Substitutions in a nanobody directed at a Herbaspirillum response regulator

The target is a Herbaspirillum response regulator with CheY-like receiver, AAA-type ATPase and DNA-binding domains.

Target sequence used: MTASDPVILIIEDDEGLRMLARRRLEKRGYKVDSAGSIVQARSMVRDGGFDLLVIDYQLDDNMSGLDFYNELREEGVHIPAVMCSGFSDEWHVNEALRCGIAHVLPKTQDYLDELPDLVRLVLEQQAGTD

Starting nanobody, numbered sequentially along the chain: EVQLLESGGGLVQPGGSLRLSCAASGRTSNILFEAWFRQAPGKERELVSEISRGGSTYYADSVKGRFTISRDNSKNTLYLQMNSLKPEDTAVYYCNAFVQEQLTLRSYWGQGTLVTVSS

A model of the two together, with the target as the first chain:
């Protein structure tokens, strides 16, 4: 991991959280872009170059983050994803994992502190397994 | 459910100082961390500083060493001490609080206070 830095896309409609999440990942050395809507995120993903998505489950576009992830998969886009969500119940978490989301991170007081380590874990899993 | 009111902005000469305040009211016990953002004319809003409930702080490189964020929990008030002000610090400054609501985080914003650094 020394010659190139992974590029992370954060998809989060809350401007404050989007900016702070970006800061936390950048502090760990990642290259980070962000999108405030699914429309913006779709355009950015089509331009390419992302190694991992951080997707908020609850977005303003009347489409969940999981729905967007599934749309990307149906179009042949296979970027690993961490889903961030208000923790609700086991069924919603299990559904995201069943659809191929690598990890679900609850948006609690520890969210911004835990996110960079989880991103590292997911990226290492991608690099270490074929 | 959280209301934020900024104050302390104004006109100041380069090299001067200002102290911004942000009074929080409502359900303030659920605030997890707070931040100052700013937006200069024609620019996007940017993070200036943040402070967590535990007291950890962050400063943007452009203000590090000149600005100090602090909180008075007895008054539910966030402060930004701004020293050695430069013309590029001219902006509307916004207070932002991140509140745990049930199973999610939600941010609340103040109306902003204008800081102008000009001779």
């Amino acid at each position: 991991m020394t010659a190139s830095d992974p590029v992370i896309l954060i998809i989060e409609d809350d401007e404050g959280l989007r900016m702070l999440a970006r800061r936390r990942l950048e502090k760990r050395g990642y290259k980070v872009d962000s999108a405030g809507s699914i429309v913006q995120a779709r355009s950015m993903v089509r331009d390419g170059g992302f190694d991992l998505l951080v997707i908020d489950y609850q977005l303003d576009d009347n489409m969940s983050g999981l729905d967007f992830y599934n749309e990307l998969r149906e179009e042949g886009v296979h970027i690993p994803a961490v889903m961030c969500s208000g923790f609700s119940d086991e069924w919603h978490v299990n559904e995201a994992l069943r659809c191929g989301i690598a990890h679900v991170l609850p948006k609690t007081q520890d969210y911004l502190d835990e996110l960079p380590d989880l991103v590292r874990l997911v990226l290492e899993q991608q690099a270490g397994t074929d | 459910e959280v209301q934020l009111l900024e104050s302390g902005g104004g006109l100041v000469q380069p090299g001067g100082s200002l102290r911004l305040s942000c009074a929080a009211s409502g359900r303030t016990s659920n605030i997890l961390f707070e931040a100052w953002f700013r937006q200069a004319p024609g620019k996007e809003r940017e993070l200036v500083s943040e402070i967590s409930r535990g007291g950890s702080t962050y400063y943007a490189d452009s203000v590090k060493g000149r600005f100090t964020i602090s909180r008075d929990n007895s008054k539910n008030t966030l402060y930004l001490q701004m020293n050695s002000l430069k013309p590029e610090d001219t902006a509307v400054y916004y207070c932002n609080a991140f509140v745990q609501e049930q199973l999610t985080l939600r941010s609340y914003w103040g109306q902003g206070t204008l800081v102008t650094v000009s001779s």

All structures and binding effects described here are inferred by computation rather than observed.

Candidate 1. F33Y with T104G pushes predicted binding upward. In CDR1, F33 lies against target L20 and L112. Y33 keeps L112, trades L20 for Q109, and hydrogen-bonds to the target backbone at Q109, Y111 and L112, while CDR3 position 104 stays peripheral. The added hydroxyl plausibly helps, although the substitutions are not separated. This becomes the running best.

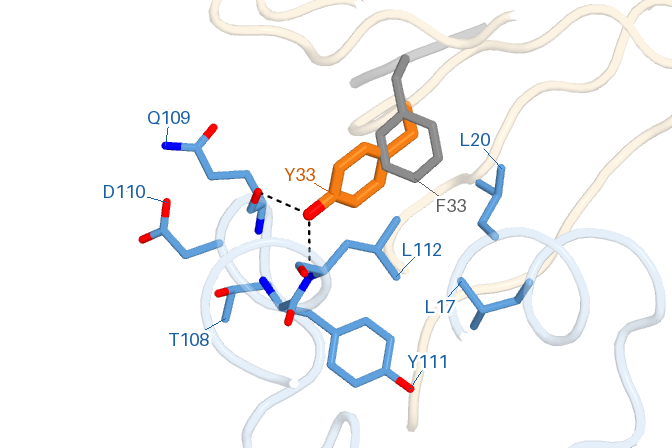
F33Y beside target L20, Q109, Y111 and L112, with the old side chain gray, the new one orange and target residues blue. Each close-up shows one of several predicted models, with close polar atoms joined by dashes; the text goes by what most predictions agree on, which may be fewer bonds.

Candidate 2. Through Y33F, Y59S, F98L and L105R the binder is modified, and its predicted affinity falls. F33 gives up the tyrosine's hydrogen bonds, and S59 in CDR2 loses a faint contact with target R23. In CDR3, L98 retains target L17 but not G16 or L20, while R105 leaves L17 and hydrogen-bonds to the backbone of target K107 and T108. These new bonds apparently do not offset the combined losses.

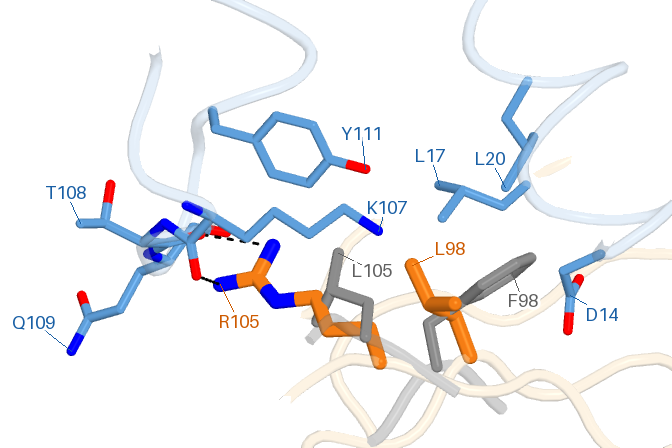
L105R and F98L near target L17, L20, K107 and T108.

Candidate 3. The modelled effect of E50M, R53Y, G104Q and L105M on binding is detrimental. The variant cannot be placed reliably on the target, so its contacts are unknown. In the running best, E50 of CDR2 forms a salt bridge with target R24, which uncharged methionine cannot do. That is a plausible cost, but the other substitutions may contribute.

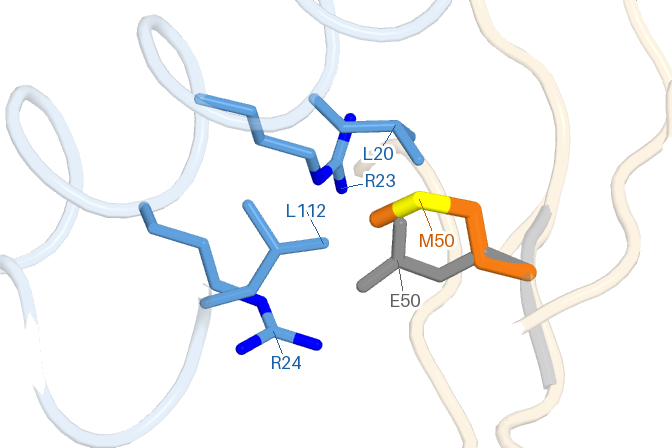
E50M, laid onto the earlier design's pose, near target L20, R23 and R24.

Candidate 4. Introducing Y58R, G104N, L105H and S107V gives a large decline in predicted binding. No dependable binding geometry emerges. Valine lacks the hydroxyl that binder S107 offers to target D14, and histidine puts a polar ring where L105 meets target L17. R58 would also bring positive charge toward target R23 and K27. Any of these could be responsible.

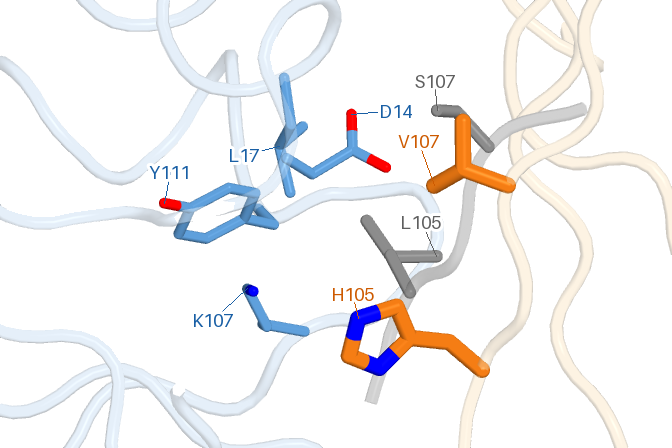
L105H and S107V, laid onto the earlier design's pose, near target D14, L17 and K107.

Candidate 5. The variant carrying R53I and L105M is predicted to be affinity-preserving. M105 rests against target L17 and K107 as leucine does, suggesting that either hydrophobic chain can serve. Position 53 in CDR2 only grazes target Q109 before and after. The running best is retained.

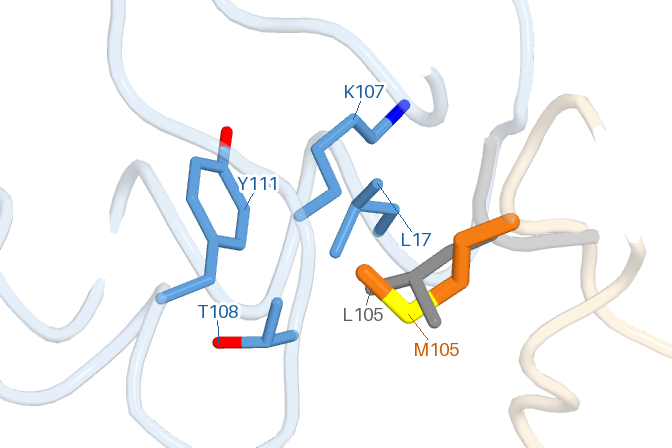
L105M beside target L17, K107, T108 and Y111.

Candidate 6. With Y33F, E50M and R106M, the binder is expected to bind far more weakly than the running best. Its position on the target is uncertain. The substitutions remove both the Y33 hydroxyl and the charge that pairs E50 with target R24, whereas R106 in CDR3 has little contact to lose. Losing these polar anchors together may explain the drop.

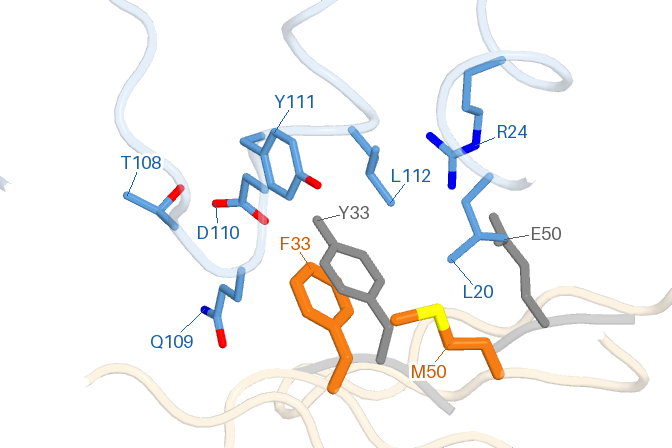
Y33F and E50M with target L20, R24, Q109, Y111 and L112.

Candidate 7. L103T with R106K leaves predicted binding essentially where it is. L103 in CDR3 leans on target F87, whereas the smaller T103 only brushes target Q58 and G86. K106 loses the arginine's slight contact with target D14. Neither original contact appears essential, and the running best stands.

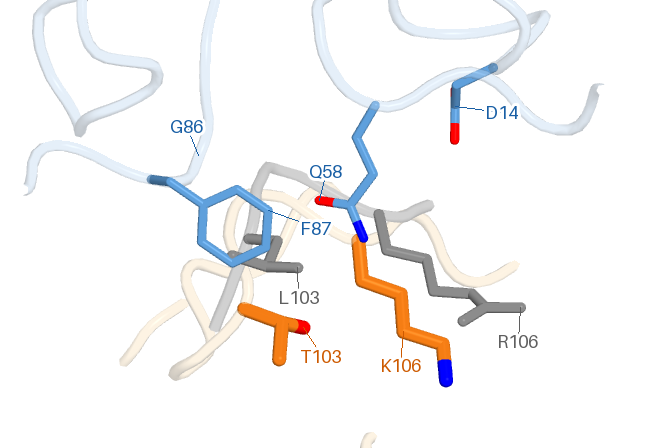
L103T and R106K near target D14, Q58, G86 and F87.

Candidate 8. When R106H alone modifies the binder, its computed affinity holds steady. Histidine, like arginine, makes only marginal contact with target D14, so a full positive charge seems unnecessary here. The substitution is not carried forward.

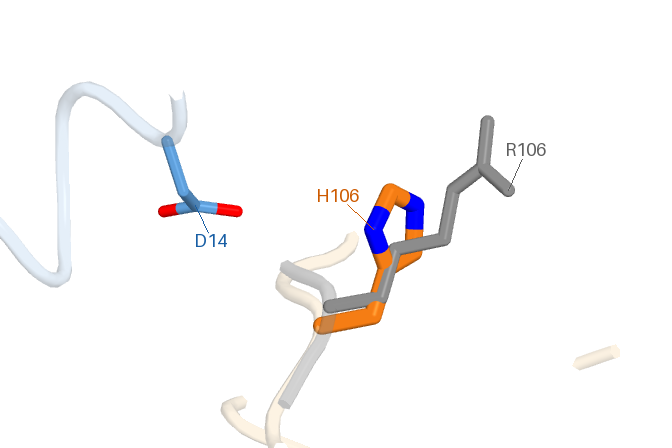
R106H beside target D14.

Candidate 9. The predicted effect of Y58D on binding is favorable. Y58 in CDR2 sits just within reach of target R23 and K27, whereas D58 forms salt bridges with both and lies against K27. Elsewhere, binder L105 gains contact with target Y111. This single substitution earns the credit, most likely because a carboxylate complements the basic face of the target helix. It becomes the running best.

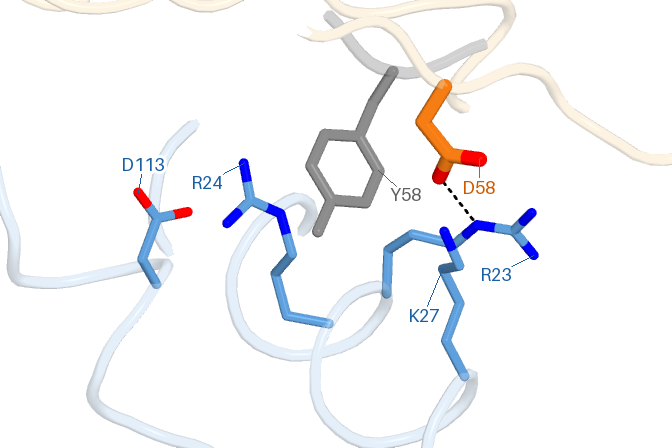
Y58D near target R23, R24 and K27.

Candidate 10. Introducing D58W, Q100S and L103F brings a decline in modelled binding. W58 lies against target R23 but cannot keep the salt bridges to R23 and K27. Binder E50 picks up a bridge to R23, while the backbone of binder Y59 loses its hydrogen bond to that residue. In CDR3, S100 loses weak contacts and F103 still meets target F87. Given candidate 9, removal of the aspartate is the likeliest cause.

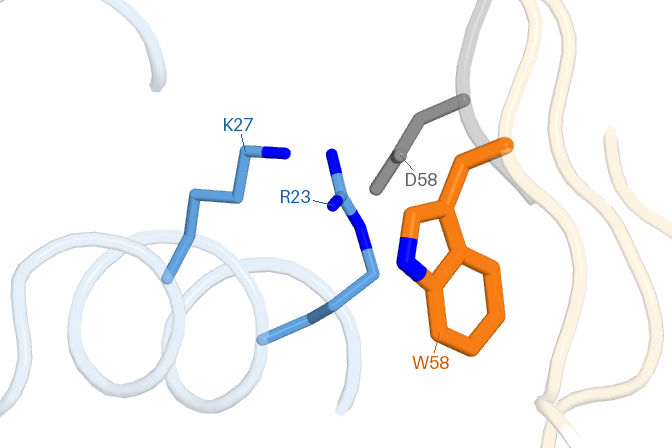
D58W beside target R23 and K27.

Candidate 11. The Y59E, F98I and Q100N variant is classed by prediction as strongly affinity-enhancing. E59 keeps the backbone hydrogen bond to target R23, I98 covers target G16, L17 and L20 as phenylalanine does, and N100 remains marginal, near target Q109. Such similar contacts do not explain so large a gain. All three substitutions enter the running best.

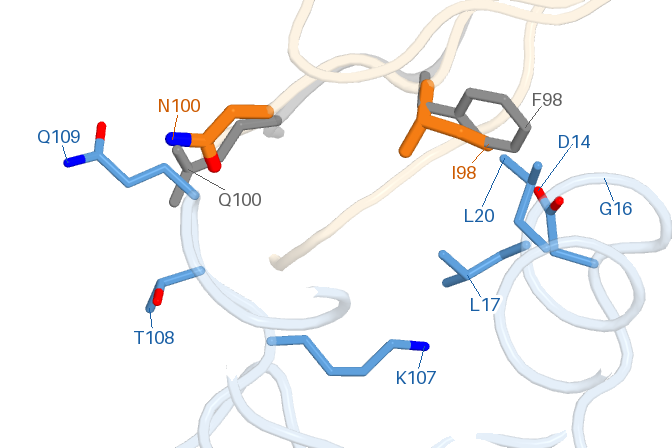
F98I and Q100N near target G16, L17, L20 and Q109.

Candidate 12. With E59Y and I98V, the binder is predicted to bind about as strongly as the running best. The hydrogen bond to target R23 persists, as expected of one made by the binder's backbone. The shorter V98 reaches target L17 but no longer G16 or L20. The previous gain therefore seems to require neither glutamate at 59 nor isoleucine's extra reach. The running best keeps E59 and I98.

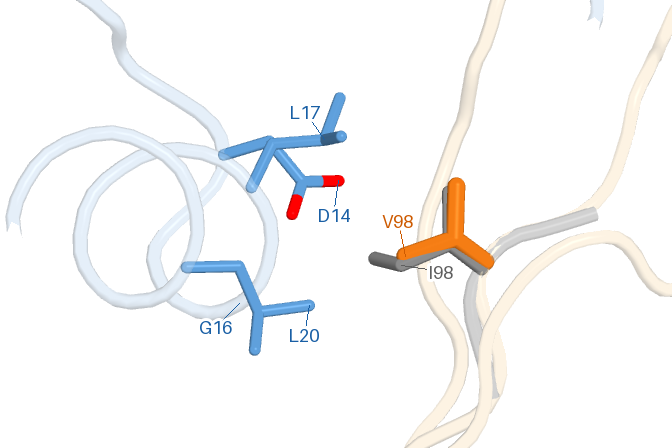
I98V beside target G16, L17 and L20.

Candidate 13. Together, L32Y, N100T, R106H and S107H push predicted binding sharply downward. The modelled complex is too uncertain to assign contacts. R106H is tolerated alone in candidate 8, which directs suspicion elsewhere. H107 replaces the small serine bonded to target D14, and Y32 adds bulk where L32 of CDR1 meets target Q109. Either could disturb the fit.

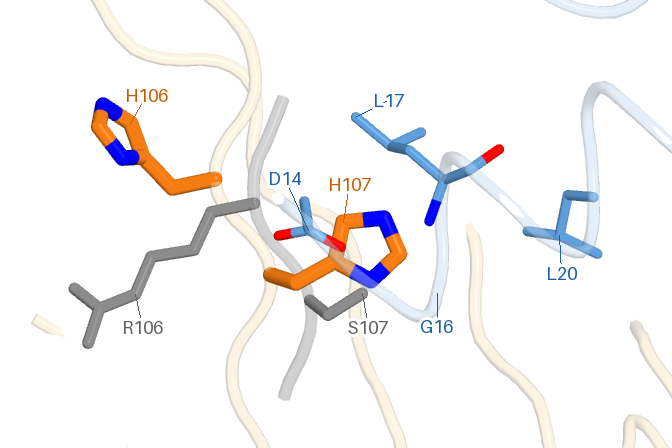
S107H and R106H near target D14, G16 and L17.

Candidate 14. The binder is modified through R53K, and its predicted affinity holds steady. Lysine keeps the charge but loses the arginine's fleeting contact with target Q109, and framework K64 no longer sits close to the like-charged target R23. Position 53 appears to contribute little in this design, and the running best is unchanged.

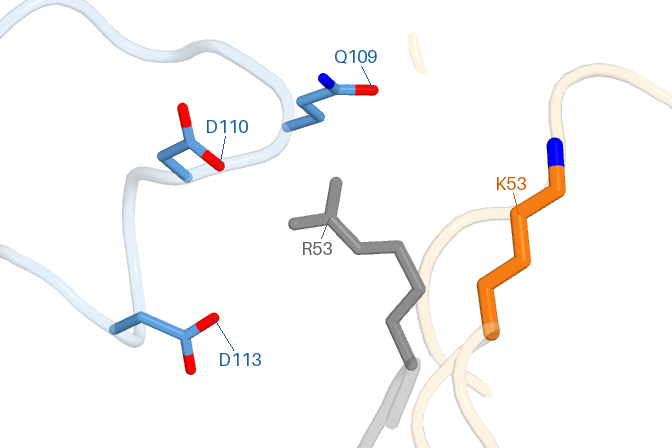
R53K near target Q109, D110 and D113.

Candidate 15. The computed effect of L32P, Y33V, N100E and L103F on binding is favorable. P32 and F103 maintain contact with target Q109 and F87, respectively. V33 gives up the tyrosine's hydrogen bond to the Q109 backbone but rests on target L20 as well as L112. E100 reaches target T108 and Q109 and makes its own bond to that backbone, while binder I98 loses target G16. CDR3 may thus take over a polar role from CDR1, although no substitution is isolated. This becomes the running best.

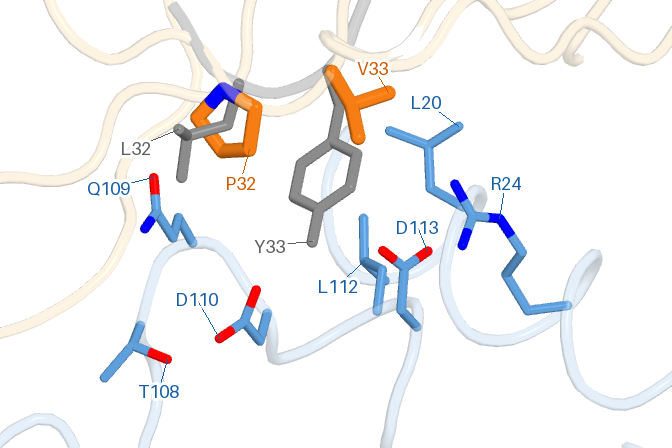
Y33V and L32P near target L20, Q109 and L112.

Candidate 16. Introducing V33Y and E100S produces no real shift in predicted binding. Y33 leaves target L20 and again bonds to the target backbone at Q109, Y111 and L112. The short S100 loses the glutamate's hydrogen bond and scarcely reaches Q109, and binder I98 regains target G16. Gains and losses may cancel, suggesting that this loop can be held from either position. V33 and E100 are retained.

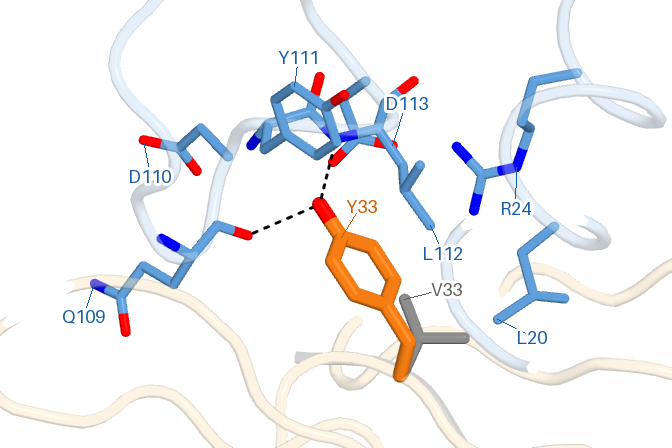
V33Y beside target L20, Q109, Y111 and L112.

Candidate 17. The P32Q, R53H, R106Q and S107P variant is predicted to be strongly affinity-lowering. Q32 gains a hydrogen bond to the backbone of target Q109, H53 loses the bond that R53 now makes to that residue, and Q106 drops a marginal contact. P107 still touches target D14, but with neither a hydroxyl nor a backbone NH it forfeits serine's hydrogen bonds. Framework W109 also loses target E15. Disruption around D14 is a likely contributor, consistent with candidates 4 and 13.

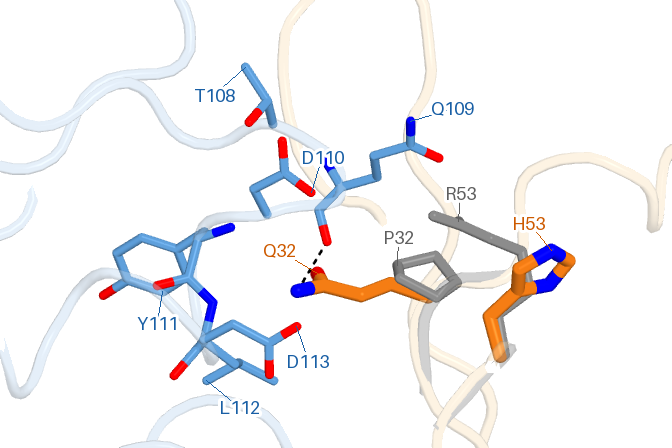
P32Q and R53H near target T108, Q109 and D110.

The best design overall is candidate 15, which carries L32P, F33V, Y58D, Y59E, F98I, Q100E, L103F and T104G relative to the start. It is predicted to bind far better than the starting nanobody, and its interface is modelled with confidence.

Final sequence: EVQLLESGGGLVQPGGSLRLSCAASGRTSNIPVEAWFRQAPGKERELVSEISRGGSTDEADSVKGRFTISRDNSKNTLYLQMNSLKPEDTAVYYCNAIVEEQFGLRSYWGQGTLVTVSS

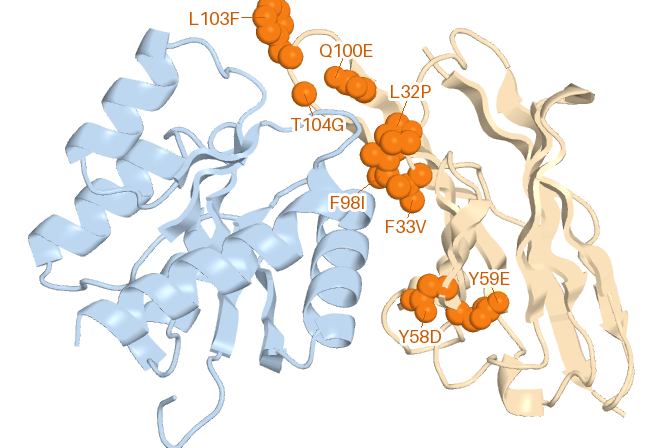
The final complex, with the target pale blue, the binder pale orange and side chains that differ from the start as orange spheres.

Against this target, the predictions favor acidic CDR2 side chains facing the basic residues of the helix: D58 for target R23 and K27, and E50 for target R24. D58 has the most direct support, since its predicted benefit appears in isolation. Alongside them, they favor aliphatic cover of target L17 and L20, with isoleucine or valine at binder position 98 and leucine or methionine at 105. The framework, never varied, completes this surface, with F37 on target M19, L47 on L20 and R23, W109 on E15 and G16, and R45 paired with E15.

The flanking target loops appear to need hydrogen-bonding partners. Binder S107 serves target D14, and the backbone around target Q109 is met either by Y33 or by E100 accompanied by a hydrophobic V33. Binder positions 53, 59, 103 and 106 tolerate some variation.

The predictions argue against removing the negative charge at binder position 50 or 58, and against replacing S107 with valine, histidine or proline. The evidence for 50 and 107 comes only from combined substitutions, but every candidate that alters either is predicted to bind more weakly.